The target is a homing endonuclease LAGLIDADG domain-containing protein from unclassified Euryarchaeota.

Target sequence: MRSMTRKSMMGLVREGTRKVRGPGYIVTWDVNSRDQTMTNRVRYFMFGNGARSPDDGLPRVGFVWKEGVRYVAQSTLFVKPHRLAEVRRFLTENGIDHDLDPVVFT

Starting minibinder sequence: MSDSEKIEKEAQKKMDKLLEEYKKILESNDDLDEDFYDEKFEKIFKKIKKLLKEYSNSISKRERKHLLAIAYNKMDNIEEEVKKKKQ

Predicted structure:
């Protein structure tokens, strides 16, 4: 029995990001599963946590919901070139091991 | 060097067979129910993840994630292609 009123998180992200194609980057990363602080920090960056931005009161949008970002699977995204700097900065500033592989999704 | 590339091509070939299986499953059903599409997507995607894990001694974790992203995009395109033909 699935949720009465909602798709799963994976289904919602897939539906919302499936149009993201063209030149971009496959972004992959690794976080030690025992590092709960970093695991949670990545989760909040990627998916948000429902909190409102103190700047404008609007809901904070997780990175996967931003224009030009496509969620693939755990620790794996496709991003358009104009979105790369934000995710690279996040991963680098937090010392998270990652790869950025240029690709064209047709 | 050549062996590593040969193994990755072998894995890609097996992934392509799973993608064709996905396409055949979708084409064999005239139902436009999104729950059907979600169910079959997850079924095949899980098979692809399992296939790539079988290559964990030969293909790095990062390369397997890369291949998974490629497969994901192809599956999404297959679903859209099939939906267009039914409309």
């Amino acid at each position: 029995m699935r949720s009465m009123t909602r798709k799963s998180m994976m289904g919602l992200v897939r539906e919302g990001t499936r149009k993201v194609r063209g030149p971009g980057y496959i972004v992959t990363w690794d976080v030690n599963s025992r590092d709960q602080t970093m695991t949670n920090r990545v989760r909040y960056f990627m998916f948000g946590n429902g909190a409102r931005s103190p700047d404008d009161g609007l809901p904070r949008v997780g990175f996967v919901w931003k224009e030009g970002v496509r969620y693939v699977a755990q620790s794996t995204l496709f991003v358009k070139p104009h979105r790369l700097a934000e995710v690279r900065r996040f991963l680098t500033e937090n010392g998270i091991d990652h790869d950025l592989d240029p690709v064209v999704f047709t | 060097m050549s062996d590593s590339e040969k193994i990755e091509k072998e894995a890609q070939k097996k992934m392509d067979k799973l993608l064709e299986e996905y396409k055949k499953i979708l084409e064999s059903n005239d139902d436009l129910d999104e729950d059907f599409y979600d169910e079959k997507f997850e079924k095949i995607f899980k098979k692809i993840k399992k296939l790539l894990k079988e290559y964990s001694n030969s293909i790095s974790k990062r390369e397997r994630k890369h291949l998974l992203a490629i497969a994901y995009n192809k599956m999404d395109n297959i679903e859209e292609e099939v939906k267009k033909k039914k409309q």

All structures and binding outcomes here are computed predictions, not measurements.

## Round 1: helix 3

R62N+A69Y+N77L ranks lower than the starting design, which remains the template. In the template, R62 rests against target D99, A69 against target I26, and N77 hydrogen-bonds to target R21. The variant cannot be placed reliably. Tyrosine may crowd the alanine site, and leucine cannot make that hydrogen bond, but their effects are not separated.

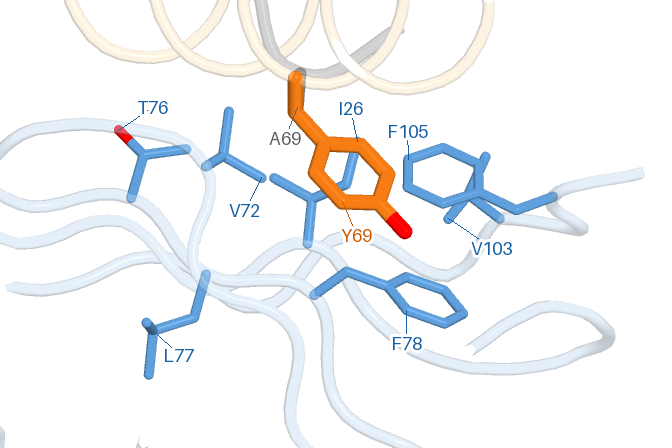
A69Y overlaid on the template's pose near target I26, V72 and F105, with the old side chain gray, the new one orange and target residues blue. Each close-up shows one of several predicted models, with close polar atoms joined by dashes; a bond that most other predictions lack is treated as absent in the text.

## Round 2: helices 2 and 3

With F41Y+F45Y+N73E, predicted affinity decreases. The template's F41 and F45 lie against target R14 and A73, respectively, while N73 hydrogen-bonds to target R70 and touches target F105. An acid near an arginine looks reasonable, yet no dependable binding mode emerges to show what goes wrong.

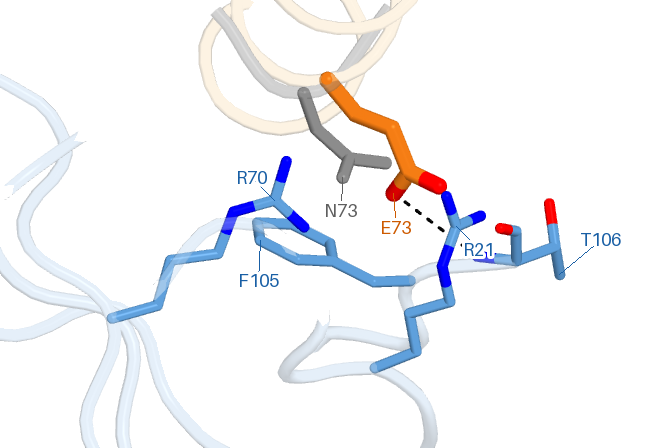
N73E with target R21, R70, F105 and T106.

## Round 3: three charged or aromatic sites

The modelled interface deteriorates with D35W+K65E+Y72E, and the binder's placement becomes uncertain. Binder D35 has no steady partner, but K65 touches target T28, bonds to the W29 backbone and pairs with D30. Binder Y72 covers target R14, R70 and V72. Charge reversal beside target D30 and loss of the ring are both plausible costs.

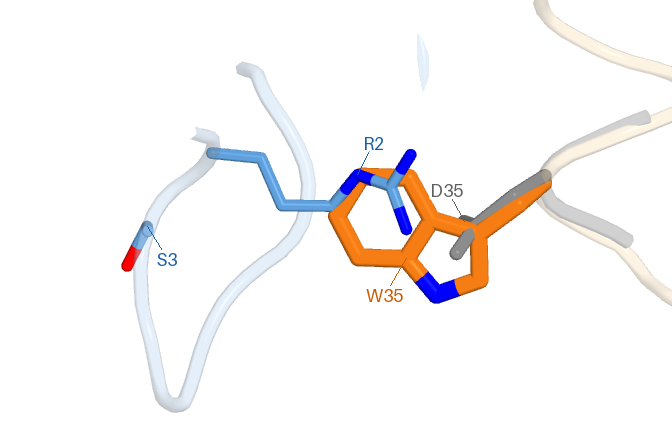
D35W overlaid on the template's pose near target R2 and S3.

## Round 4: positions 35, 41 and 65

D35E+F41Y+K65L also ranks lower. Leucine cannot reproduce the polar bonds from K65 to target W29 and D30, whereas the other substitutions are conservative. With no trustworthy model of the complex, the cause stays open.

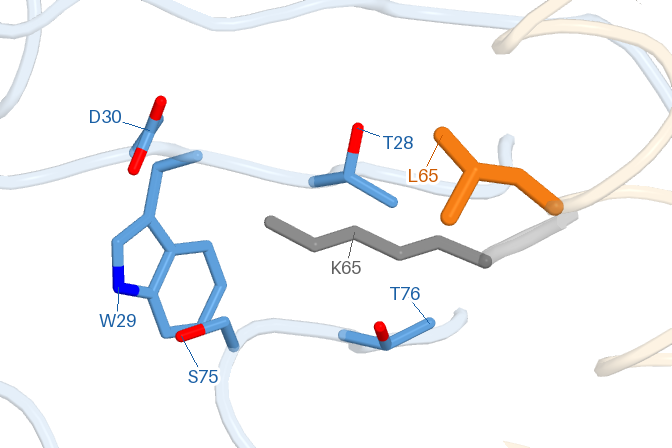
K65L with target T28, W29 and D30.

## Round 5: position 66

H66R raises predicted affinity sharply and becomes the template. Histidine touches only target I26; arginine keeps that contact and also reaches target D101. Its length and positive charge probably suit this acidic part of the strand, although the modelled contact is packing rather than a salt bridge. Binder N73 also gains a hydrogen bond to target R21.

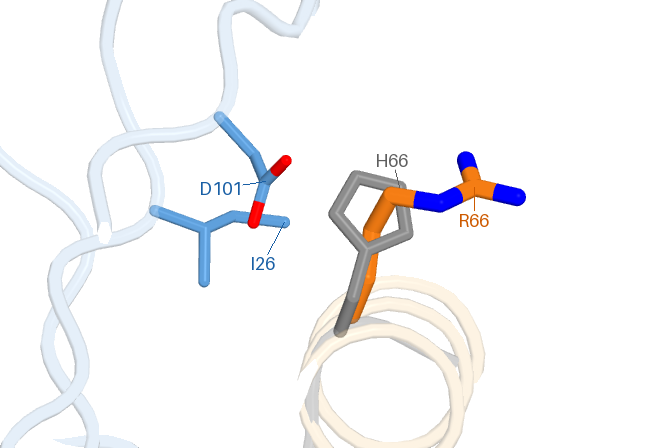
H66R with target I26 and D101.

## Round 6: position 38

Predicted affinity falls steeply with D38N. The aspartate's salt bridges to target K7 and R14 give way to a hydrogen bond to R14. Binder F41 and F45 pick up target M10, but R66 loses target I26, and binder N73 and D76 lose bonds to target R21 and R18. Since the two side chains are similar in size, the missing charge is the likely cause.

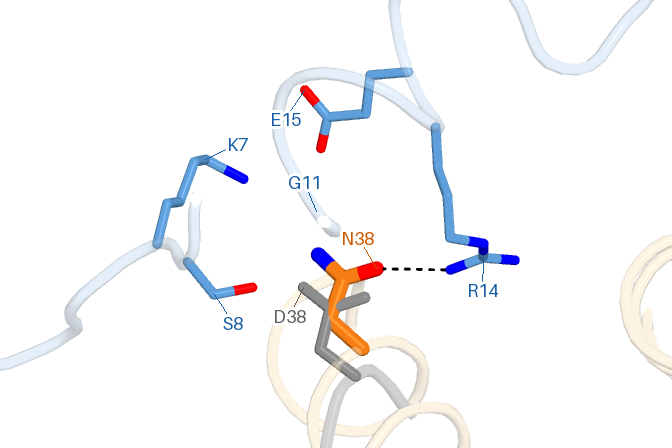
D38N with target K7 and R14.

## Round 7: along helix 3

A69V+N73D+N77H ranks far lower. In the template, A69 sits against target I26 and V72, both asparagines hydrogen-bond to target R21, and N73 also bonds to target R70. The variant has no well-defined placement, so added bulk and altered hydrogen bonding cannot be told apart.

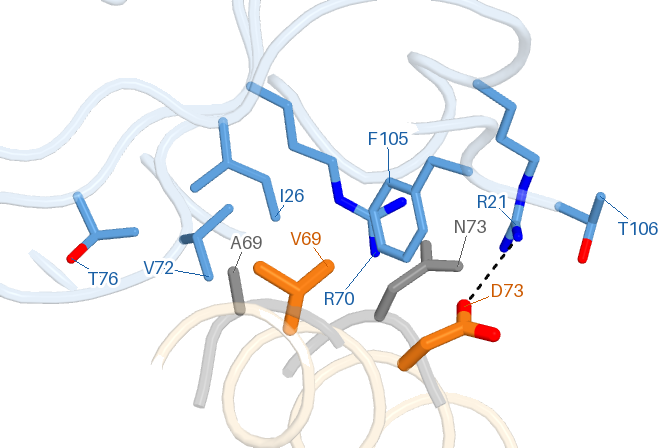
N73D and A69V with target R21, I26, R70 and V72.

## Round 8: positions 70, 73 and 80

I70V+N73K+E80H makes the modelled interface deteriorate badly, leaving the docking uncertain. Binder I70 only grazes target V103 and F105. The other substitutions look more disruptive: lysine brings positive charge toward target R21 and R70, and histidine gives up the acid that pairs with target R18.

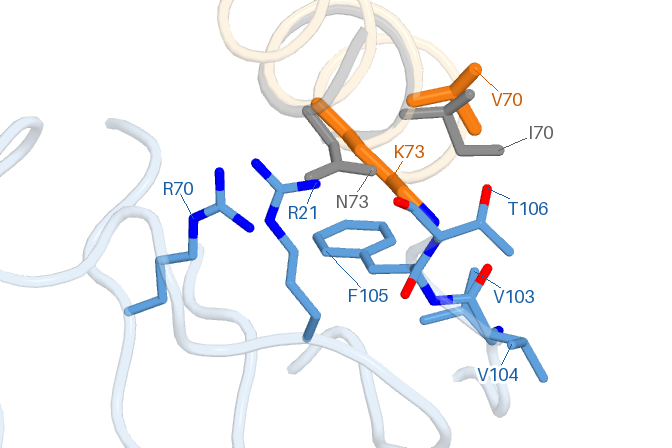
N73K and I70V overlaid on the template's pose near target R21, R70, V103 and F105.

## Round 9: position 65

K65A leaves predicted affinity about the same, so the template keeps lysine. Alanine still touches target T28 but loses the hydrogen bond to the target W29 backbone. Elsewhere, binder F41 gains target M10 and E80 stops packing against target R18. The lysine's bond appears dispensable, which cautions against blaming its loss for rounds 3 and 4.

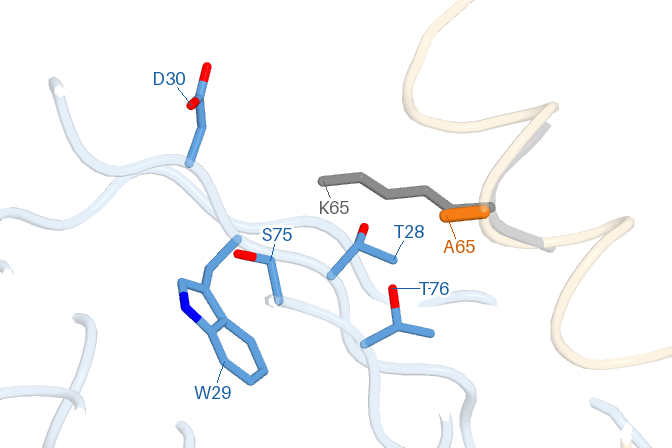
K65A with target T28, W29 and D30.

## Round 10: three charged sites

D38E+R62I+E80K brings a large decrease in predicted affinity, and no credible binding mode. In the current template, R62 forms salt bridges with target D99 and D101 and bonds to the L100 backbone, none of which isoleucine's side chain can do. K80 would probably repel target R18, and E38 lengthens the acid serving target K7 and R14. Any of these could contribute.

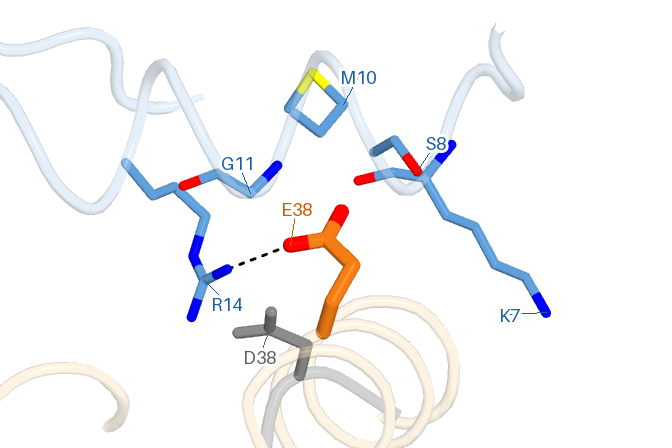
D38E with target K7 and R14.

## Round 11: positions 41, 45 and 80

F41Y+F45V+E80D ranks higher and is carried forward as the template. Y41 stays against target R14 and adds a hydrogen bond to it. V45 gives up the contact with target A73, which binder Y72 now touches. The shorter D80 forms salt bridges with target R18 and R21, where glutamate paired only with R18.

The binder shifts: D38 leaves target K7 and R14 for T5 and R6, and K65 loses its bond to the target W29 backbone. Better pairing with the arginines may explain the gain, but no substitution earns individual credit, and F41Y also appeared in two lower-ranking variants.

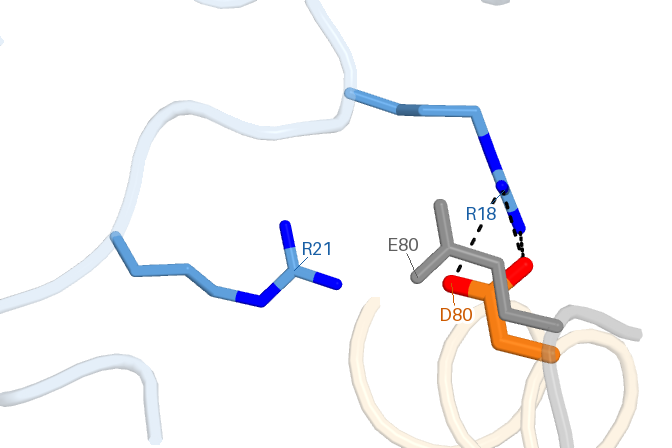
E80D with target R18 and R21.

## Round 12: helix 2

Predicted affinity falls a long way with D38N+E39D+E42F. D38 had touched target T5 and bonded to both the backbone and side chain of R6; asparagine merely brushes target S3. Binder position 39 has no steady partner either way, and F42 loses a faint contact with target M4. Binder E79 also stops pairing with target R6. Lost charge near that arginine is a likely cost, consistent with round 6.

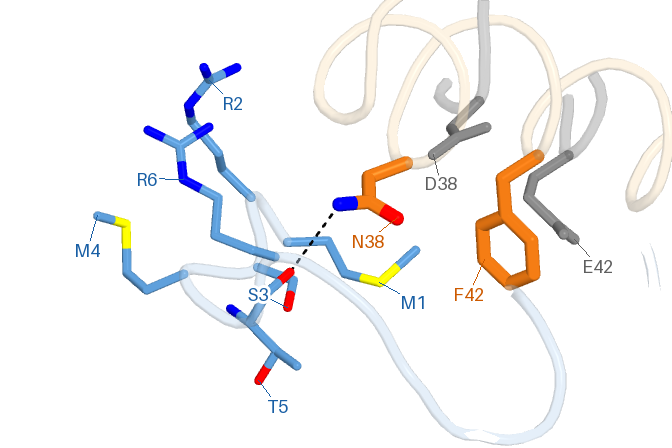
D38N and E42F with target S3, M4, T5 and R6.

## Round 13: position 77

N77H alone ranks much lower. The hydrogen bond to target R21 becomes a glancing contact with R21 and T106. The binder moves, and distant R62 loses contacts with target D99, L100 and D101. The ring apparently cannot replace the compact amide without disturbing the seating of the helix.

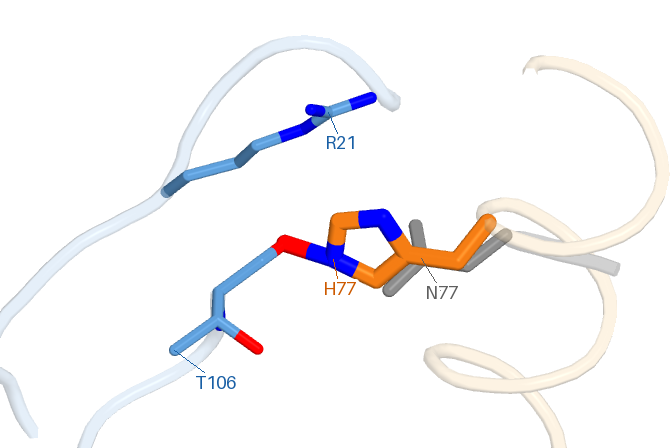
N77H with target R21 and T106.

## Round 14: positions 38, 70 and 73

Under D38Q+I70L+N73D, the modelled interface deteriorates greatly. Q38 only leans on target R6, without the aspartate's bonds, and L70 trades target V103 for F105. D73 turns hydrogen bonds with target R21 and R70 into salt bridges, while binder R62 stops packing on target D101. The new salt bridges do not rescue the combination, perhaps because position 38 is again uncharged.

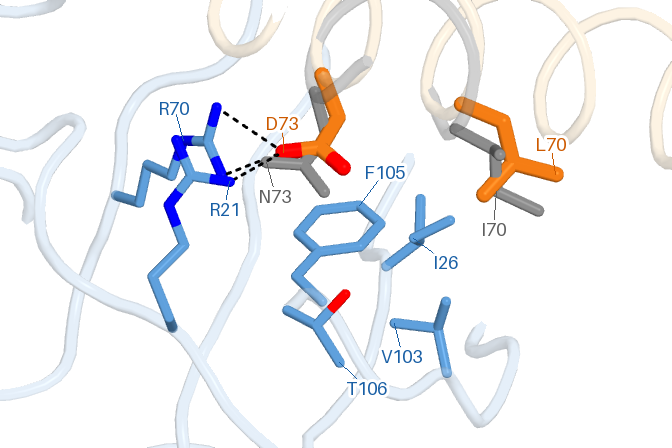
N73D and I70L with target R21, R70, V103 and F105.

## Round 15: three acidic sites

E34R+E39G+D80S decreases predicted affinity substantially. Where E34 lay against target R6, arginine pairs with target E15 but approaches the like charges of K7 and R14. G39 still has no steady partner, and S80 loses the salt bridges to target R18 and R21. The binder shifts, and D38 loses its T5 contact and R6 backbone bond on the target. Removing acids probably spoils the match to this basic surface.

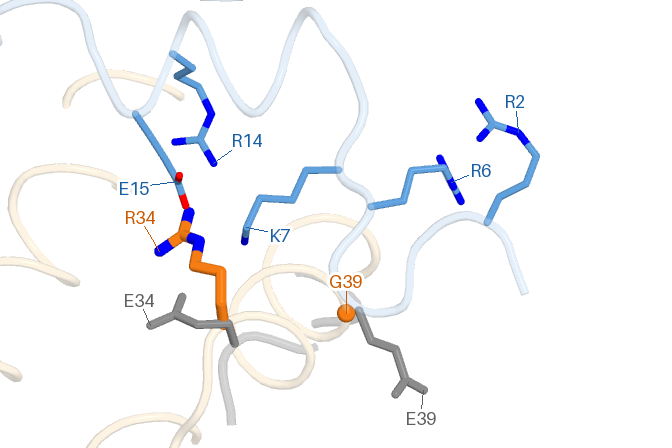
E34R and E39G with target R6, K7, R14 and E15.

## Round 16: position 69

A69V by itself ranks far below the template. Alanine fits against target I26, whereas valine meets target F105 in a different binding arrangement. The branched side chain seems too bulky for the original fit, which may also bear on rounds 1 and 7.

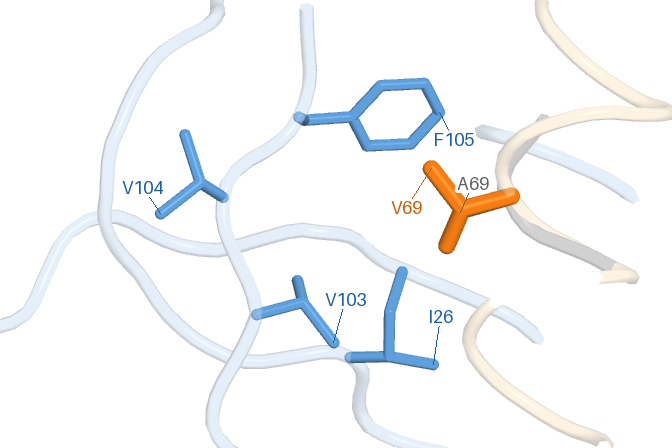
A69V near target I26 and F105, with the old binder overlaid on the new pose.

## Round 17: three aromatic substitutions

With E34W+K46F+N73W, predicted affinity falls heavily. W34 and F46 lose contact with target R6 and M1, respectively, and find no steady replacements. W73 lies against target F105 and T106 but forfeits the hydrogen bonds to R21 and R70. Aromatic bulk seems a poor exchange for these interactions.

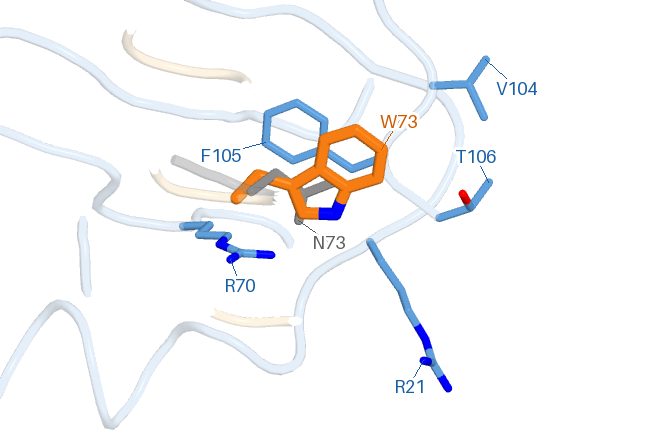
N73W with target R21, R70, F105 and T106.

## Round 18: positions 42, 66 and 69

E42Q+R66G+A69G ranks far lower and cannot be positioned with confidence. Binder E42 only skims target M4, but the glycines remove the side chains touching target D101 and I26. They may also destabilize helix 3.

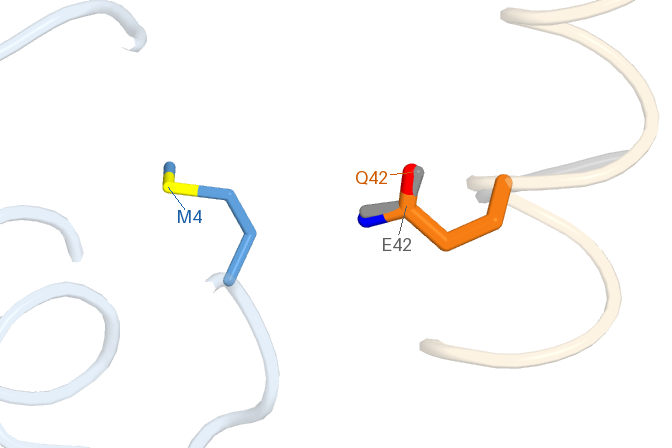
E42Q overlaid on the template's pose near target M4.

## What the predictions favor

The best design is the round 11 template, carrying F41Y+F45V+H66R+E80D. It ranks far higher than the start, and its interface is predicted with confidence.

Final sequence: MSDSEKIEKEAQKKMDKLLEEYKKILESNDDLDEDFYDEKYEKIVKKIKKLLKEYSNSISKRERKRLLAIAYNKMDNIEDEVKKKKQ

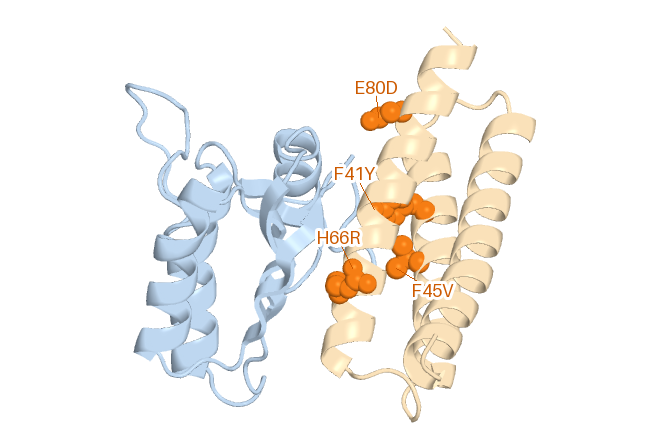
The final complex, with the target pale blue, the binder pale orange and side chains that differ from the start as orange spheres.

The predictions favor a binder whose charges complement the target's. Arginines at binder positions 62 and 66 face the acidic patch at target D99 and D101, with R66 the clearest single gain. Aspartates at 38, 76 and 80 meet target R6, R14, R18, R21 and R70, and Y41 adds a hydrogen bond to R14.

Between these charged regions, the models favor a small alanine at binder position 69 against target I26, with Y72 covering target V72 and A73. Asparagines at binder positions 73 and 77 supply hydrogen bonds to target R21, and N73 to R70 as well. Position 65 tolerates alanine.

The clearest things to avoid, each tested alone, are neutralizing binder D38, enlarging A69 to valine and replacing N77 with histidine. Combined substitutions also argue, less directly, against positive charge beside the target's arginines, against replacing N73 and against glycines in helix 3.